The site on this target, a transposase for an insertion sequence element, poses a problem of mixed chemistry. Its helices present glutamates in one region, lysines and arginine in another, and nonpolar side chains among them. A binder has to cover the nonpolar surface without burying charges that lack a partner.

The target sequence is: MEYKSTRHAKYLCNYHFVWIPKYRRKVLTGEIAEYTKEVLRTIAEELGCEVLALEVMPDHIHLFVNCPPRYAPSYLANYFKGKSARLILKKFPELKKATNGKLWTRSYFVSTSGNISSETIKKYIEEQWVKEGEED

The starting binder is a nanobody: QVQLQESGGGLVQPGGSLRLSCAASGSISSIYFMGWYRQPPGKQREWVATISRKGRSFYADSVKGRFAISRDNAKNTVYLQMNDLKPEDTAVYYCNADSWRGSSWGQGTQVTVSS

The predicted pose of the binder on its target:
């Protein structure tokens, strides 16, 4: 691992983020998936983050990033989700019907662990569907 | 602020071609994506094509294979080459720039495809 620097700190701030489309819709396919990847990489660049890994699956996103320590994980998640939703829904307005106007659920998973099992990710995704139903 | 100036619209017969241009000025370093939307008569504005800072291009299904978007970074200009034009391509075409501060739009240029 390689540390990065600000004028006040050496840091290694790696985050795994996982989140899903509203209702766990399998909408991240084809051109939508490819555009989503480009959007997320562009947002990371704007924040001064380095994308270590990015997976866009039909029903979830897994983003592994190294970020400056000045950003709280909640700020990062909201920024990635908010900006990406605005850009994606502008190009693919048909997604508004599939997601009732909101591309992503409110929640996200975040971990600073270096490794996350696929079972942990699957559990998060399944739990979000239950929570989304309760909020209705 | 980002200012966008379109040009290249006009009247063309079906099967013909046009090349649209969009020159960007102002705070251009903040732009993530540039591209084109169109508004057909009596319809809502719809996305046509987008190009990223790095030159990755994306197309609406209705124009894929017929339209090509390109970018000249030295001139801060984006082009839309429109080939095999059809009557349903008739619309006002708007240049768009997306930045971290929001979207900027040109005034629009009319493209009419008529026999």
């Amino acid at each position: 691992m390689e540390y990065k620097s600000t004028r006040h700190a050496k840091y290694l701030c790696n985050y795994h983020f996982v989140w899903i489309p509203k209702y766990r819709r399998k909408v991240l396919t084809g051109e939508i998936a490819e555009y989503t990847k480009e959007v997320l990489r562009t947002i990371a660049e704007e924040l001064g983050c380095e994308v270590l890994a990015l997976e866009v699956m039909p029903d979830h996103i897994h983003l592994f990033v190294n970020c400056p320590p000045r950003y709280a994980p909640s700020y990062l998640a909201n920024y990635f989700k908010g900006k990406s939703a605005r850009l994606i829904l502008k190009k693919f307005p048909e997604l508004k019907k599939a997601t009732n106007g909101k591309l992503w659920t409110r929640s996200y998973f975040v971990s600073t662990s270096g490794n996350i099992s696929s079972e942990t990710i699957k559990k998060y995704i399944e739990e979000q569907w239950v929570k989304e139903g309760e909020e209705d | 602020q980002v200012q966008l100036q379109e040009s290249g619209g006009g009247l063309v017969q079906p099967g013909g071609s046009l090349r649209l241009s969009c020159a960007a000025s102002g705070s251009i370093s903040s732009i993530y994506f540039m591209g084109w939307y169109r508004q057909p008569p009596g319809k809502q504005r719809e996305w046509v094509a987008t190009i990223s800072r790095k030159g990755r291009s994306f197309y609406a299904d209705s124009v894929k294979g017929r339209f090509a978007i390109s970018r000249d970074n030295a001139k801060n200009t984006v082009y839309l080459q429109m080939n095999d034009l059809k009557p349903e391509d008739t619309a006002v075409y708007y240049c768009n720039a997306d930045s971290w501060r929001g979207s900027s739009w040109g005034q629009g240029t009319q493209v009419t495809v008529s026999s």

Every structure and outcome here is computed, and none is measured. Numbering runs sequentially along each chain, not by an antibody scheme. Substitutions are always in the binder, and each variant is compared with the parent, the best design so far.

Is predicted binding better after Y32->K, which replaces a CDR1 tyrosine that lies against target T42 and E46 and hydrogen-bonds to E46? No, it is far worse, and no reliable binding pose emerges. Lysine could in principle pair with the glutamate, but that apparently cannot make up for the ring's broad contact.

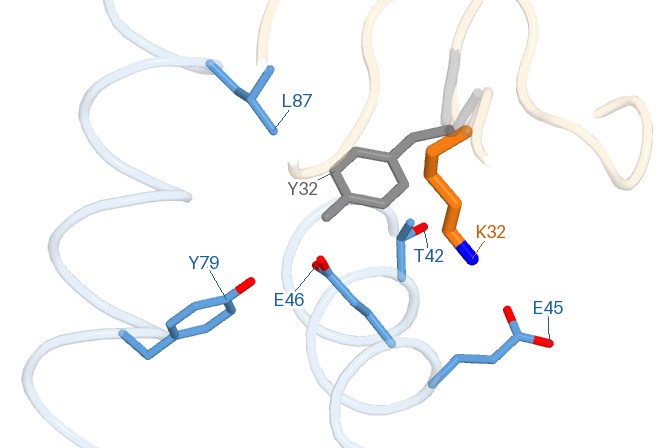
Y32->K is overlaid on the parent's pose near target T42 and E46, with the old side chain gray, the new one orange and target residues blue. Here and below, any dashes link polar atoms that lie close in one sampled model; the text follows the consensus of the predictions, so the two can differ.

Does the F33->I + F58->H variant hold the target more tightly? Binder F33 covers target Y35, E38, V39 and T42, while F58, in CDR2, rests on target E31, E34, Y35 and E38. Seemingly not: its predicted grip loosens greatly, and its placement becomes uncertain. Smaller side chains probably cover this helix less well, though neither substitution can be blamed alone.

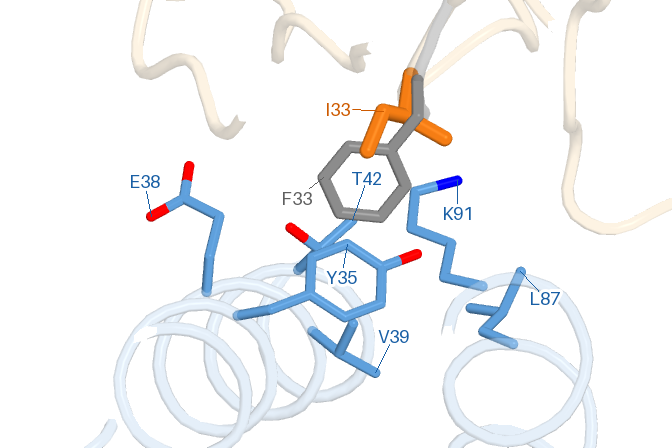
F33->I is overlaid on the parent's pose beside target Y35, E38, V39 and T42.

Would F33->Y, which adds a hydroxyl to the ring touching target Y35, E38, V39 and T42, bind better or worse than the parent? Far worse, by prediction, with no convincing complex. The ring may sit too snugly to leave room, or a hydrogen-bond partner, for a polar tip.

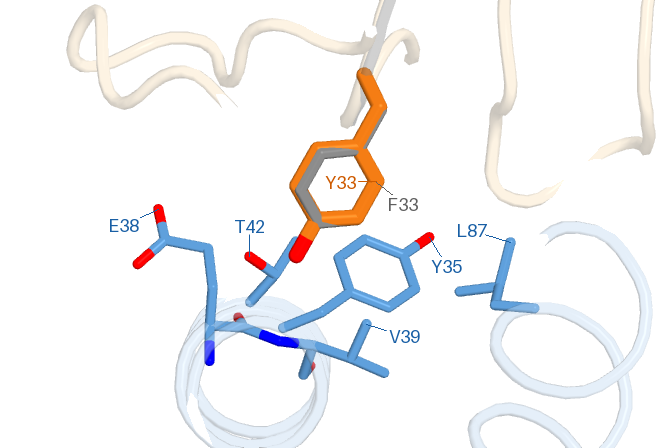
F33->Y is overlaid on the parent's pose among target Y35, V39, T42 and L87.

Does N96->T + D98->G improve binding? In CDR3, N96 hydrogen-bonds to target K90, while D98 touches target L87 and forms salt bridges with K90 and K91. No, predicted binding falls sharply, leaving no dependable pose. Together the substitutions likely deprive the target lysines of polar partners.

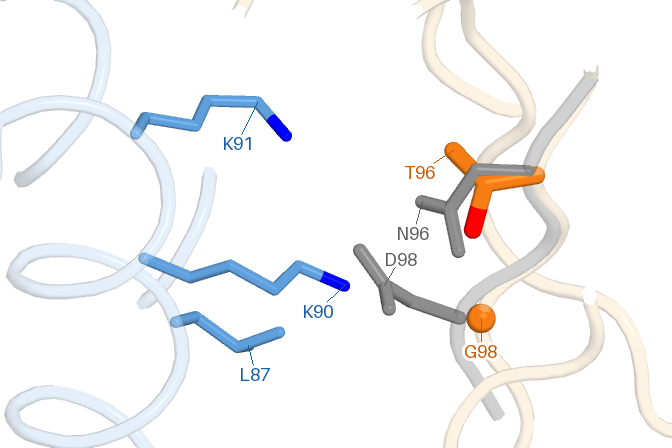
N96->T + D98->G is overlaid on the parent's pose near target L87, K90 and K91.

Is binding better after T50->I + Y59->F, or not? In CDR2, T50 touches and hydrogen-bonds to target K91, and Y59 makes a backbone hydrogen bond to target E31. It is predicted to be much worse, and the binder cannot be placed with confidence. A backbone bond need not depend on the side chain, so the lost threonine hydroxyl is the likelier cause, but the pair does not prove it.

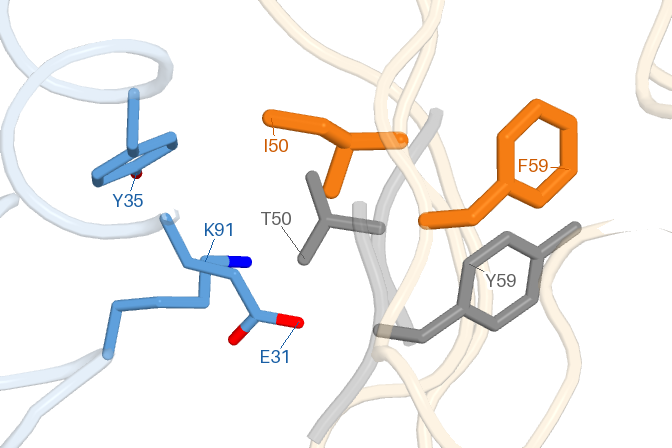
T50->I + Y59->F is shown with target E31, Y35 and K91.

Does the S52->G + D98->E variant hold on more tightly? Binder S52, in CDR2, touches and hydrogen-bonds to target E38, and binder D98 pairs with target K90 and K91. Seemingly not: the computed grip is far weaker and the pose unresolved. The charge is preserved, so the missing serine hydroxyl, a more flexible loop or the longer acid could each be responsible.

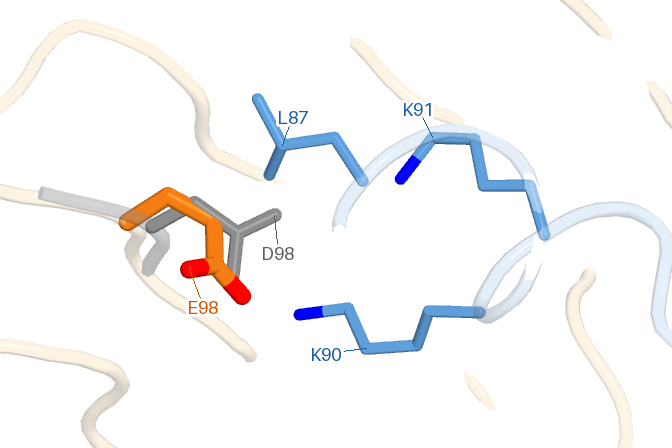
D98->E is overlaid on the parent's pose beside target L87, K90 and K91.

Would R53->S, at a CDR2 position with no lasting target contact, bind better or worse than the parent? Worse, according to the prediction, and without a trustworthy pose. The contacts do not explain this loss.

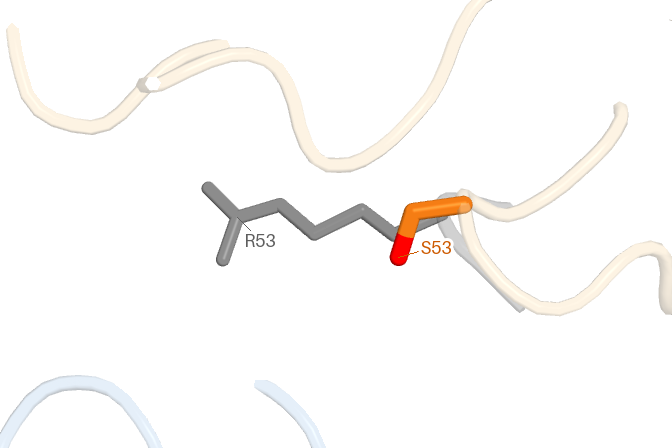
R53->S is shown with no target residue close enough to draw.

Does Y32->D + D98->L improve binding, given that the tyrosine meets target T42 and E46 and the aspartate meets target L87, K90 and K91? No, modelled binding drops steeply, and no clear pose remains. Plausibly, the new acid repels target E46 while leucine gives up the salt bridges to the lysines.

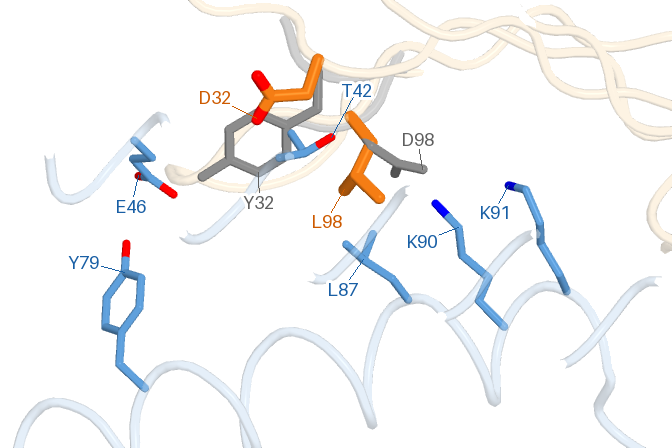
Y32->D + D98->L is overlaid on the parent's pose with target T42, E46, K90 and K91.

Is binding better after R56->K, where the CDR2 arginine forms a salt bridge with target E34 and leans on E38? No, it is predicted to be far worse, with no reliable placement. Charge alone seems insufficient: arginine reaches farther, and its flat end offers more hydrogen bonds than lysine's amine.

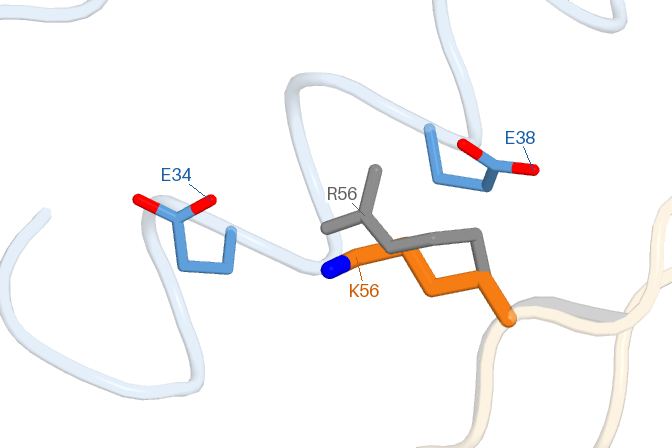
R56->K is overlaid on the parent's pose next to target E34 and E38.

Does the R101->D + G102->D variant, altered at two CDR3 positions without persistent target contacts, hold on more tightly? Seemingly yes: predicted binding is far better, and this variant becomes the parent.

Binder D101 forms a salt bridge with target K83, and binder D102 and S99 make backbone hydrogen bonds to target R86. Binder F33 gains contact with target L87, and binder W100 with target K83. In exchange, binder Y37 loses its contacts with target K90 and K91, and binder D98 its salt bridge to K91. An acidic loop probably suits this basic patch better than one carrying arginine, although each substitution's share is unknown.

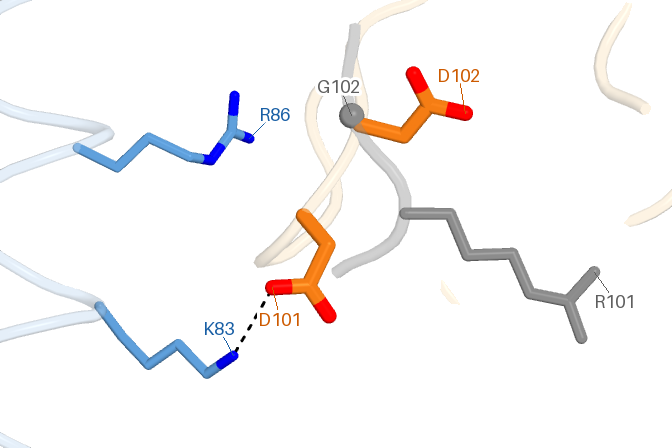
R101->D + G102->D is shown near target K83 and R86, with the earlier binder overlaid on the variant's pose.

Would D98->S bind better or worse than this parent, in which the aspartate touches target L87 and pairs with K90? Far worse, the prediction says, and the pose is uncertain. Here position 98 changes alone, suggesting that a small neutral hydroxyl cannot replace a carboxylate facing the lysine.

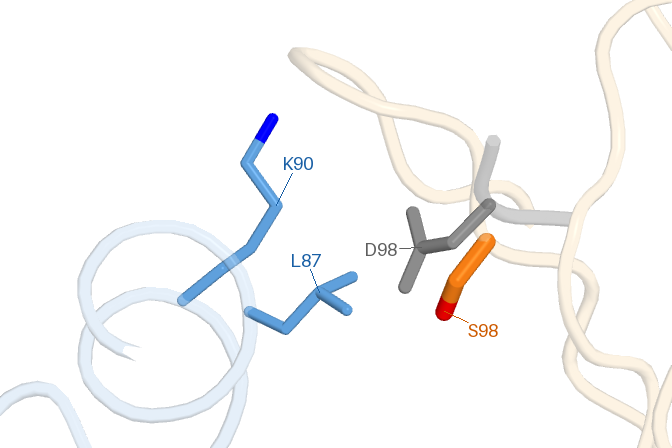
D98->S is shown with target L87 and K90.

Does F58->I, which removes the ring lying across target E31, E34, Y35 and E38, improve binding? No, computed binding is much weaker. Isoleucine keeps the other contacts but no longer reaches target E31. Among further shifts, binder R56 trades target E34 for E45, and binder F33 trades target Y35 for T42. A flat ring may seat CDR2 on the helix in a way that a branched side chain cannot.

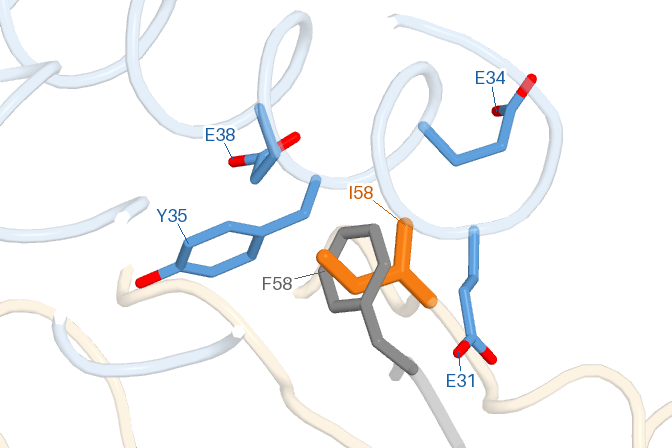
F58->I is shown against target E31, E34, Y35 and E38.

Is binding better after W100->L, or not? In the parent, this CDR3 tryptophan touches target T42, I43, K83 and L87 and makes a backbone hydrogen bond to R86. Better, yes, by prediction, and the substitution is carried forward.

Leucine nestles against target I43, E46 and K83 and keeps the backbone bond. Binder F33 picks up target T42, and binder Y37 regains its hydrogen bond to target K91. The smaller nonpolar side chain may let the surrounding interface settle closer.

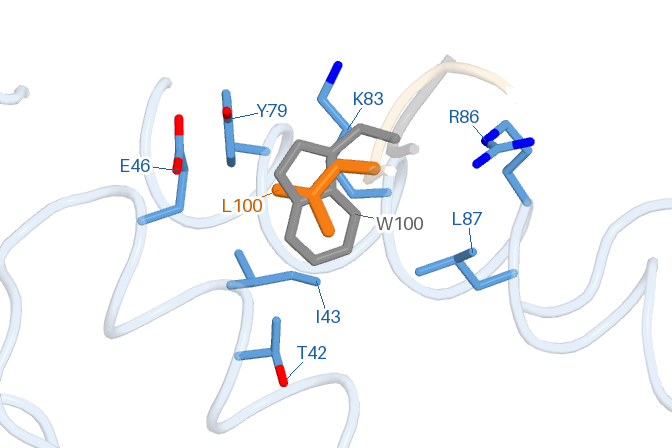
W100->L is shown among target T42, I43, E46, K83, R86 and L87.

Does the R53->S + K54->R variant hold on more tightly? Binder R53 has no stable target contact, while its neighbour K54 forms a salt bridge with target E45. Seemingly not: the predicted grip stays similar, and the parent is kept.

Binder S53 remains uninvolved, and R54 pairs with target E38 while lying against the like-charged target R41. Binder K64 also gains contact with target E31. Gains and penalties may cancel, but since R53->S alone was unfavorable in an earlier parent, neither substitution can be assumed neutral.

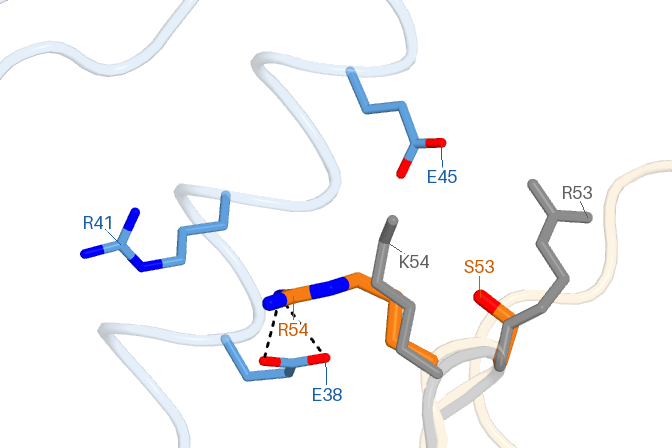
R53->S + K54->R is shown with target E38, R41 and E45.

Would N96->H + D98->M bind better or worse than the parent, where both original residues bond to target K90 and the aspartate also touches L87? Far worse in the prediction, with no credible pose. Methionine could cover nonpolar surface but cannot balance the lysine's charge, and histidine may add crowding.

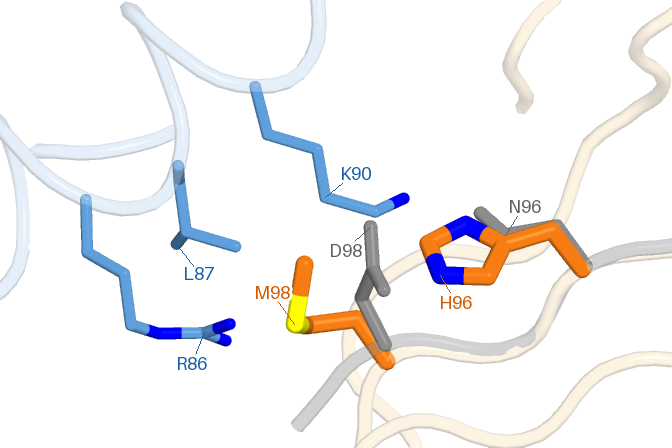
N96->H + D98->M is overlaid on the parent's pose near target R86, L87 and K90.

The best design overall carries W100->L + R101->D + G102->D. It is predicted to bind far better than the starting nanobody, and its interface is modelled with confidence.

Its sequence is: QVQLQESGGGLVQPGGSLRLSCAASGSISSIYFMGWYRQPPGKQREWVATISRKGRSFYADSVKGRFAISRDNAKNTVYLQMNDLKPEDTAVYYCNADSLDDSSWGQGTQVTVSS

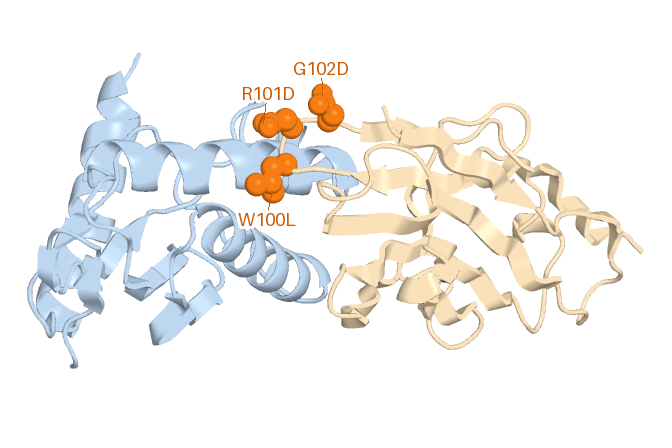
The whole final complex shows the target in pale blue and the binder in pale orange, with the side chains from W100->L + R101->D + G102->D as orange spheres.

Along the target's glutamate-rich helix, the predictions favor aromatic coverage from binder Y32, F33 and F58, with arginine at binder position 56 reaching target E34. Binder T50, S52 and N96 supply hydrogen bonds to target K91, E38 and K90, respectively, and seem worth keeping, though none is tested alone.

Facing the target's basic helix, the predictions favor an acidic CDR3: aspartate at 98 for target K90, and aspartates at 101 and 102, tested only together, near target K83 and R86. At binder position 100, which touches both helices, they prefer leucine to tryptophan.

They argue against lysine at binder position 32, loss of the ring at 58 and loss of the acid at 98. Even conservative substitutions such as F33->Y and R56->K are best avoided, which suggests that this surface selects for shape and reach as well as charge.